# Side-chain swaps in a minibinder for a flavin reductase-like protein

The starting design is an 80-residue helical minibinder that rests its second helix and the preceding loop against a fungal flavin reductase-like domain-containing protein, with further contacts from its third helix. None of these binders has been made or tested, so all structures and binding effects are predictions.

Target: MTVTQNTNSKHPPFKEVEATRPDHELKPWQITKTNAPEWKQGLGASSKEWSEHKKIAIDPNSETRSPVDNYKLFISAITPRPIGFISTEGKEGGRNLAPFSYFNVMNSDPPIFALGFSGGKVKPKDTLKNILETEELTINIISEWFIEAANFCAVNSPYGVDEWKLSGLTPAESTEVKPPHVAESAFSVEAKLVHSHEWKLKRNGLATGVMCIVEGVKIHVREDLLNEDQNTVDTGKLQPVARLGGITYGRVTEGFELPRPDYSAIEKKP

Starting binder: SAFEDRARRLGKDALRRLRTAIDNSPDGFDYYSVDFSPVYYLDNLFALILEIAKAGETDKAEVIFAGVLAEALALIPLIE

Predicted starting complex, target first:
């Protein structure tokens, strides 16, 4: 299936825009110096551009703002976001697989993750419905080598449509929960629901979102990414993707390090 | 009830019009995603309003429906 023709004459079809872009060239994973290696205690920001601009104050509840405005603003500013690629299976066998960028780890011991879903519990989206019914899911980290397939799982399909078949991704058998994990993913967590909470609009009391708190009960890590102590994943080999604003994903191709400061070595002001 | 029938009809029409506006969006941004969709957002609110009416709180449901419908209709020209 081709990308459909753009019916709005104000912007070109995606395929036309994409055709103007350069091919991606693999870059070696690397560590560089920090941006200001000569920085010293007390110097604050390493550049002055921030002081040449004013901040605009926005009331997120203003009557002139729509929920779309808040959504667009948050996803473009709160970035890079980790993505939880969530596999679930309903009580009647409906498998679901979809990527969520309202996702993060919230605690190490016990291992706790948070997931955010739009909508309330009355008419839950497929993933949320399955989680509420079965209290089971898997969390899979998305890497560059299957991002296109993972993105395809974001298609708005009827409940019960099998994203595994549509995307061509491979289910791997889980041991502690019923939903499979993603074989292509180098890092997967089998998890169980601990708590869910509805967020309600103040003006009418209606639920607009659900936060799920889930506990990891089994972890699967591809052997070549894991260090000898089994406590660190090689980020360069993981090639994780992050969600940015719009329809944009980010690659993680380089990093830099800063040591934790030692208070005993801190220069005291005169 | 008469309210429930009207709410389903008007809500469905508003959602159809909203989806059309999104499909024609000038910035090419697809507002529908698994994280957030204005269509899902409003569809869910309409469903919750119907549950309030089914619980016998029809007067409350009508007030909330009028507000949510107005919000949905106001959103359409902002997207277009």
């Amino acid at each position: 299936m081709t990308v459909t023709q753009n019916t709005n004459s104000k912007h070109p079809p995606f395929k036309e825009v994409e055709a103007t872009r350069p091919d991606h060239e693999l870059k070696p994973w690397q560590i560089t110096k920090t941006n200001a290696p000569e920085w010293k205690q007390g110097l604050g920001a390493s550049s002055k551009e921030w002081s040449e601009h004013k901040k605009i104050a926005i009331d997120p509840n203003s009557e002139t703002r729509s929920p779309v405005d808040n959504y667009k603003l948050f996803i473009s500013a709160i970035t890079p976001r980790p993505i939880g690629f969530i596999s679930t299976e309903g009580k009647e066998g409906g498998r679901n697989l979809a990527p969520f960028s309202y996702f993060n780890v919230m605690n190490s011991d016990p291992p706790i993750f948070a997931l955010g879903f739009s909508g309330g519990k009355v008419k839950p989206k497929d993933t949320l419905k399955n989680i509420l019914e079965t209290e089971e899911l898997t969390i899979n980290i998305i890497s560059e080598w299957f991002i296109e397939a993972a993105n395809f799982c974001a298609v708005n399909s009827p409940y019960g449509v099998d994203e595994w078949k549509l995307s061509g991704l491979t289910p791997a058998e889980s041991t502690e929960v019923k939903p499979p994990h993603v074989a292509e993913s180098a890092f997967s967590v089998e998890a169980k629901l601990v708590h869910s909470h509805e967020w309600k609009l103040k003006r009418n009391g209606l639920a607009t979102g659900v936060m799920c708190i889930v506990e990891g009960v089994k972890i699967h890590v591809r052997e070549d990414l894991l260090n000898e102590d089994q406590n660190t994943v090689d980020t360069g080999k993981l090639q994780p993707v992050a969600r940015l604003g719009g329809i944009t994903y980010g690659r993680v191709t380089e990093g830099f390090e800063l040591p934790r400061p030692d208070y005993s070595a801190i220069e005291k002001k005169p | 009830s008469a309210f429930e029938d009207r709410a389903r009809r008007l809500g469905k029409d508003a959602l159809r019009r909203l989806r059309t506006a999104i499909d024609n969006s000038p910035d090419g941004f697809d507002y529908y995603s698994v994280d957030f969709s204005p269509v899902y957002y409003l569809d869910n609110l309409f469903a919750l309003i119907l549950e309030i009416a089914k619980a016998g709180e029809t007067d409350k449901a009508e007030v909330i429906f009028a507000g949510v419908l107005a919000e949905a209709l106001a959103l359409i020209p902002l997207i277009e």

The binder's loop sets F36 against target P67, V68 and Y71, while helix 2 runs past target V122, K123 and L206. Each mutant is compared with the parent sequence, meaning the best design up to that point.

## S25->L + F36->M + D43->Y + A47->Y

What happens when the loop and helix 2 change together? Binder S25 has no steady partner, F36 fills the patch around target V68, and D43 and A47 meet target K123, the aspartate through a salt bridge.

The calculation disfavors this mutant and cannot place it reliably. Losing the aromatic ring or the salt bridge could be responsible, but the swaps cannot be separated.

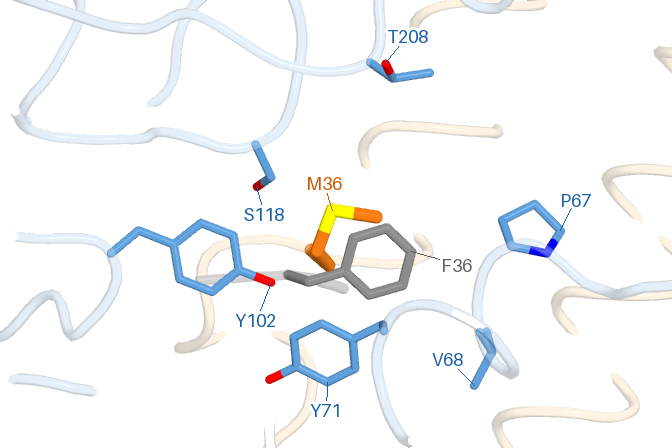
F36->M near target P67, V68 and Y71, with the old side chain gray, the new one orange and target residues blue. The close-ups each come from a single predicted structure, whose polar contacts are dashed; some don't hold up in repeat predictions, and the text doesn't count them.

## F29->D

Does the loop need a ring at binder F29, which only grazes target I247?

Aspartate is predicted to stabilize the complex, and it joins the parent sequence. It too only grazes I247, while binder V34 loses contact with target P99, so the contacts do not explain the gain.

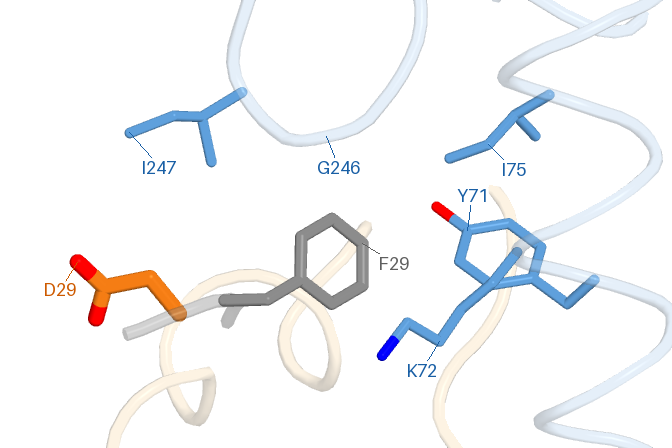
F29->D near target K72 and I247.

## N44->Q

How does a longer amide fare in helix 2? Binder N44 lies against target G119 and hydrogen-bonds to the backbone of G120 and K123.

This swap is predicted to be harmful, and no dependable binding mode emerges. The extra methylene may push the amide past its backbone partners.

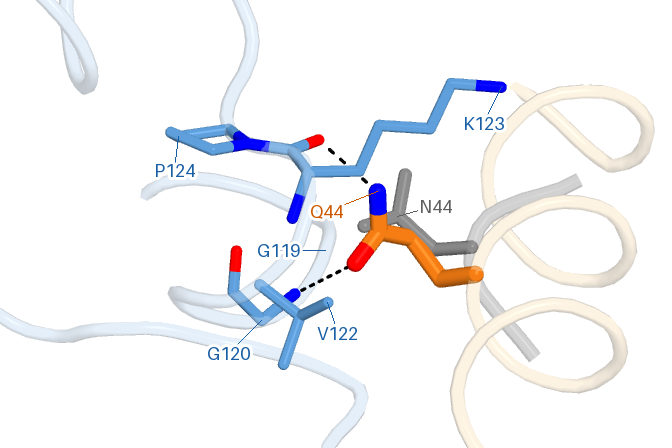
N44->Q beside target G119, G120 and K123.

## V68->L

What does extra bulk do at the binder's own V68, a helix 3 residue that brushes target N204 and L206?

The mutant is expected to be a weaker binder. Its placement is uncertain, though leucine might crowd the binder's neighboring side chains.

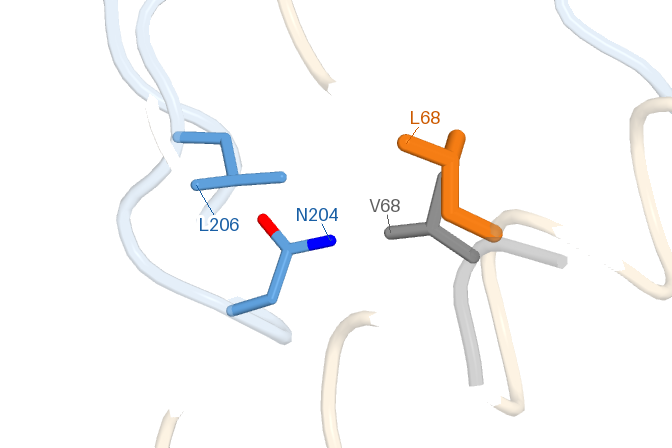
Binder V68->L near target N204 and L206.

## I49->L

Can an isomer stand in for binder I49, which leans on target L206 from helix 2?

Leucine is predicted to destabilize the complex severely. There is no trustworthy structure to inspect, but since the two residues share size and hydrophobicity, the position of the branch probably matters.

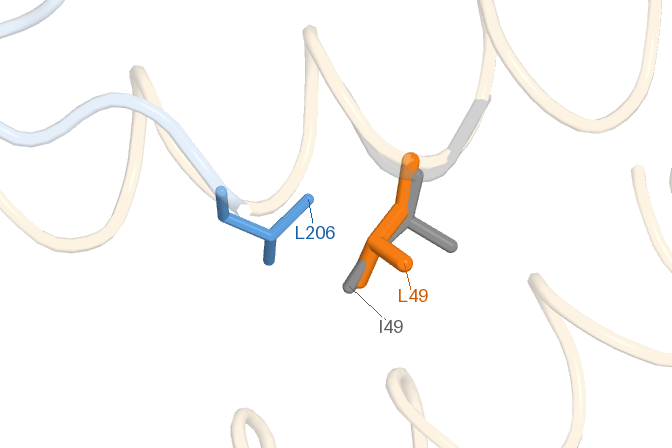
I49->L beside target L206.

## N24->H + S33->T + N44->T + I64->V

How do modest swaps across the binder add up? Its N24 skims target K10, S33 hydrogen-bonds to target Y71, N44 holds the target backbone, and I64 contacts target N204 and L206.

Together they are predicted to be very damaging, leaving the binding mode unresolved. Threonine may be too short to replace the N44 amide, although no single swap can be blamed.

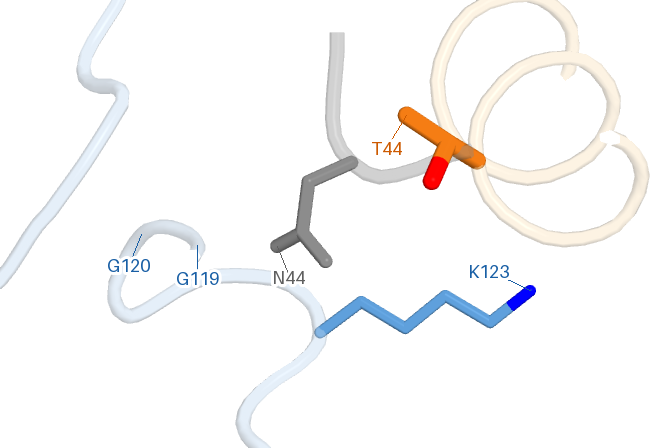
N44->T, overlaid on the parent's pose, near target G119, G120 and K123.

## S33->W + D35->W + N44->Y + L75->M

Can aromatic rings take over from small polar groups? Alongside the hydrogen bonds of binder S33 and N44, D35 bonds to target S101 and pairs with R243. Binder L75 touches target V68.

The calculation strongly disfavors this set and finds no convincing placement. Large rings plausibly overfill sites where short side chains made hydrogen bonds.

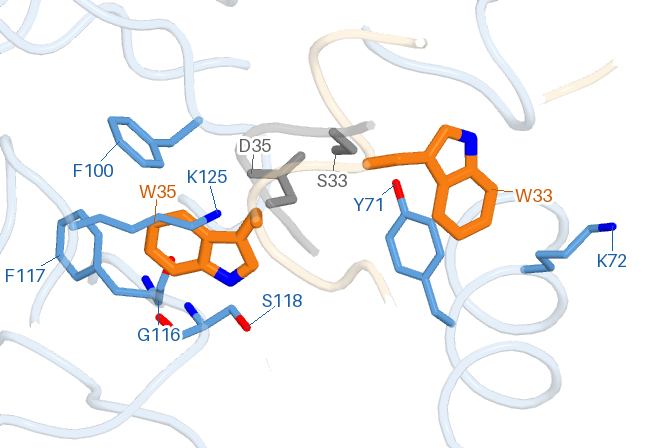
D35->W + S33->W, overlaid on the parent's pose, near target Y71, F100 and S118.

## P26->W + Y40->E + D43->Y + L75->S

What follows from redistributing bulk and charge? Binder P26 meets target K10 and H11, Y40 lies on target K125, D43 pairs with target K123, and L75 covers target V68.

A much weaker binder is expected, with no reliable structure. This mutant shares D43->Y with the first, which hints that the salt bridge matters, but neither isolates it.

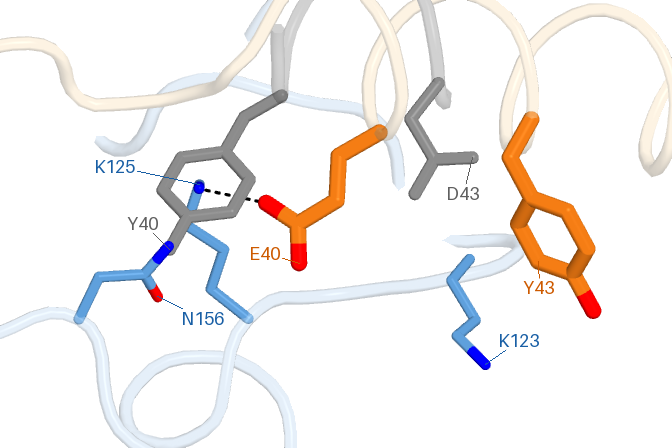
Y40->E + D43->Y near target K123, K125 and N156.

## L48->Q

Is there a place for a polar group where binder L48, on helix 2, nestles against target V122, L206 and A207?

Glutamine is predicted to be highly advantageous and is carried forward. It keeps those contacts and adds a hydrogen bond to the A207 backbone, probably satisfying a polar group that leucine could only cover. Among other shifts, binder N44 gains a bond to the target V122 backbone.

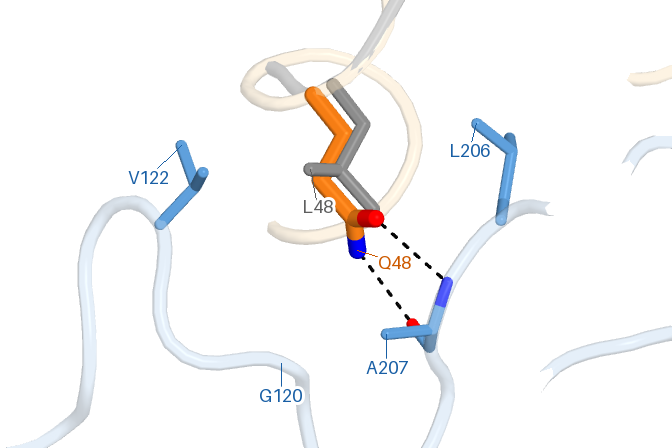
L48->Q among target V122, L206 and A207.

## L45->Y

What does a ring do at binder L45, another helix 2 neighbor of target L206?

The swap is predicted to be very harmful. Tyrosine keeps L206 and reaches target T208, but binder Y41 loses its own T208 contact and binder D35 loses its salt bridge to target R243. The ring may displace its neighbors and shift the whole interface.

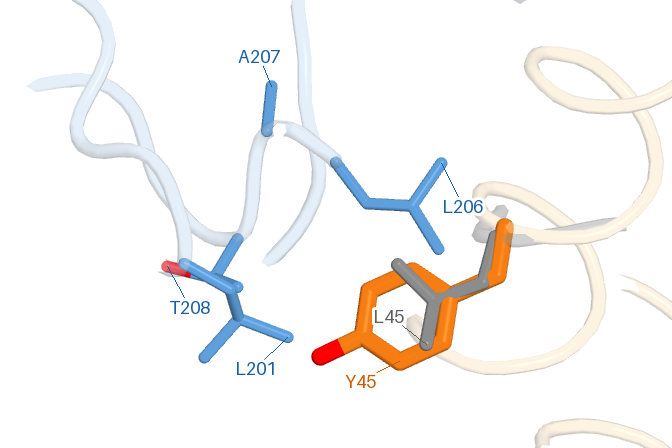
L45->Y near target L201, L206 and T208.

## Y40->D

Can charge substitute for packing? In the current parent sequence, Y40 on helix 2 contacts target S118, G119 and K125 and hydrogen-bonds to the backbone of K123 and K125.

Aspartate is predicted to be tolerated, with no clear change, so the parent keeps tyrosine. A salt bridge to target K125 replaces the old contacts, and binder D30 pairs with target K72, perhaps making an even trade.

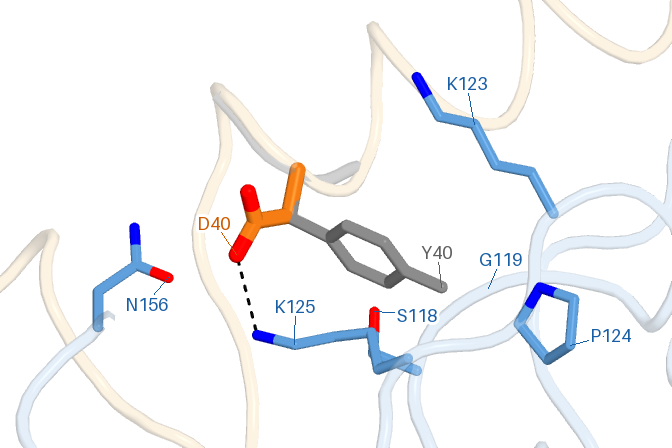
Y40->D near target S118, G119 and K125.

## G28->K + Y40->D + L42->Y + L78->S

How does the same aspartate fare in company? Binder Y40 lies against target K125, whereas G28 in the loop, L42 in helix 2 and L78 in helix 3 have no lasting target contact.

The calculation favors this mutant, and all four swaps enter the parent sequence. Binder D40 and D30 again pair with target K125 and K72, Y42 just reaches target P67, and K28 and S78 find no steady partner. Since Y40->D alone is neutral, the gain seems to need at least one companion swap, but the contacts do not show which.

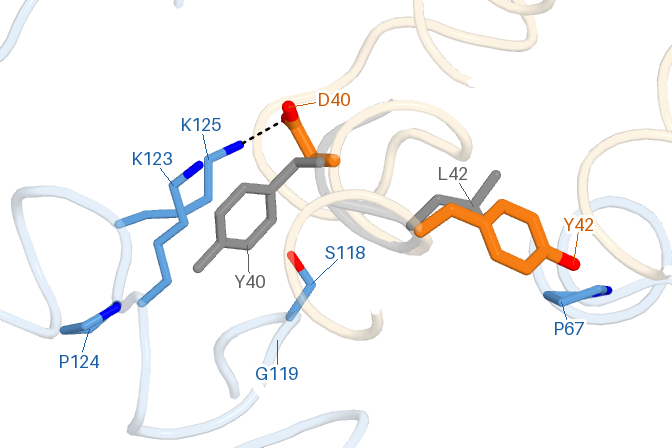
Y40->D + L42->Y near target K125 and P67.

## D35->L

Must loop position 35 be charged? Binder D35 hydrogen-bonds to target S101, rests on Y102 and forms a salt bridge with R243.

Leucine is predicted to be harmless but no better, and is not kept. It sits against target Y71, S101 and Y102, and its backbone bonds to S118. These contacts may offset the lost polar ones.

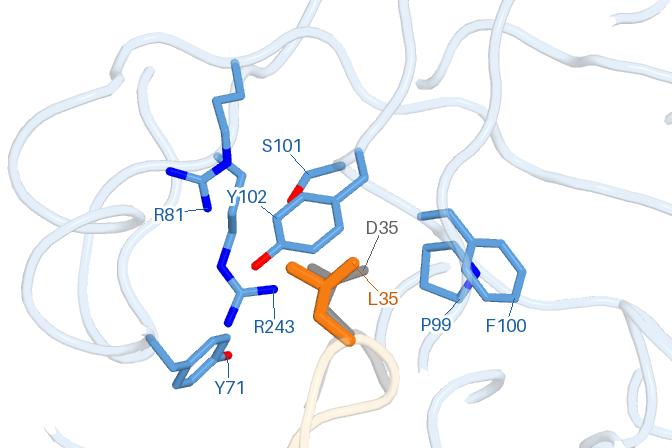
D35->L among target Y71, S101, Y102 and R243.

## I64->V

Does one carbon matter where binder I64, on helix 3, meets target N204 and L206?

Predicted binding is about the same, and the parent sequence stands. Valine keeps both partners, suggesting that the extra carbon contributes little.

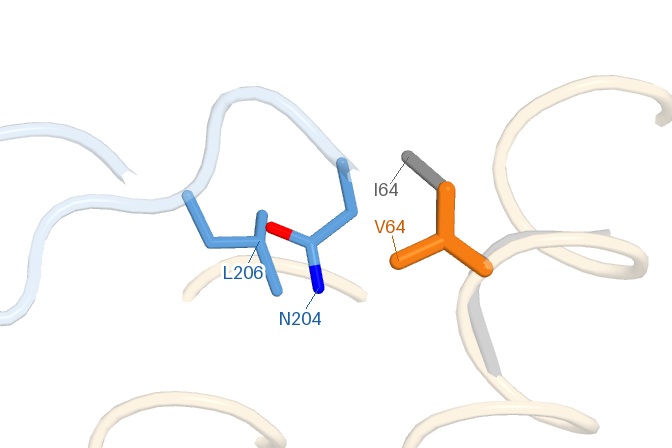
I64->V beside target N204 and L206.

## P26->T + D27->T + Y31->I + D35->I

How does the loop take to beta-branched residues? Binder P26 brushes target S9 and H11, D27 bonds to the H11 backbone, Y31 contacts target V68, and D35 engages target S101 and R243.

The combination is predicted to destabilize the complex. Binder T26 gains contacts with target K10 and H11, and I35 settles against target Y71, F100 and Y102. However, T27 and I31 make only glancing contact, and binder D30 loses its salt bridge to target K72. Those losses may outweigh the new packing.

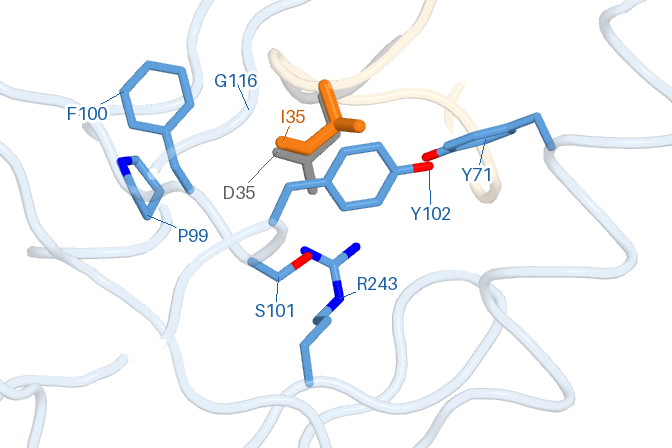
D35->I among target Y71, F100 and Y102.

## I64->S

What if binder I64 instead offers target N204 and L206 a small polar side chain?

Serine is predicted to be tolerated without improving on the parent. It only skims N204, and binder E51 loses contact with target V122. As with valine, this suggests that packing at position 64 carries little weight.

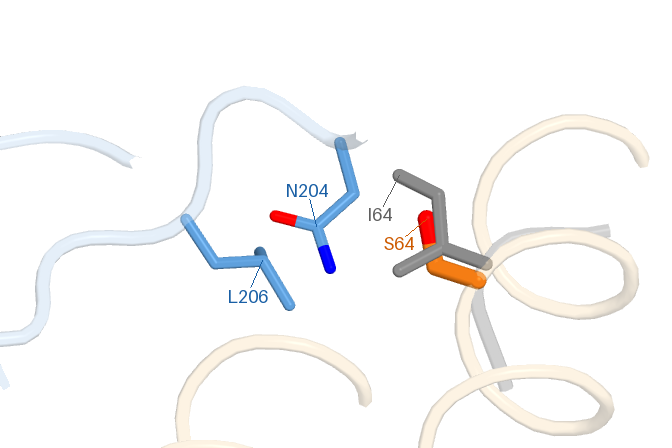
I64->S beside target N204 and L206.

## G28->K + F29->D + Y40->D + L42->Y + L48->Q + L78->S

The best design of the series carries these six swaps. Its interface is modelled with confidence, and it is expected to be a much stronger binder than the start.

Best sequence: SAFEDRARRLGKDALRRLRTAIDNSPDKDDYYSVDFSPVDYYDNLFAQILEIAKAGETDKAEVIFAGVLAEALALIPSIE

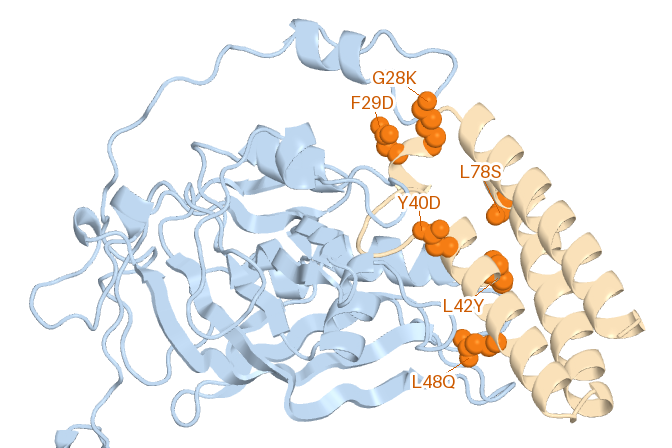
The whole complex, with the target pale blue, the binder pale orange and side chains that differ from the start as orange spheres.

The predictions favor a closely fitted helix 2. The binder's N44 and Q48 offer amides to the target backbone, with L48->Q giving the largest single-swap gain, while L45 and I49 supply aliphatic packing against target L206. Binder D43 pairs with target K123 and F36 covers the patch around target V68, though neither is varied alone. In the loop, aspartate is preferred to phenylalanine at 29.

There is more freedom at binder position 35 (aspartate or leucine), 40 (tyrosine or aspartate) and 64 (isoleucine, valine or serine). The calculations argue against lengthening binder N44 or V68, putting tyrosine at 45, moving the branch at 49, or replacing several small hydrogen-bonding residues with rings at once.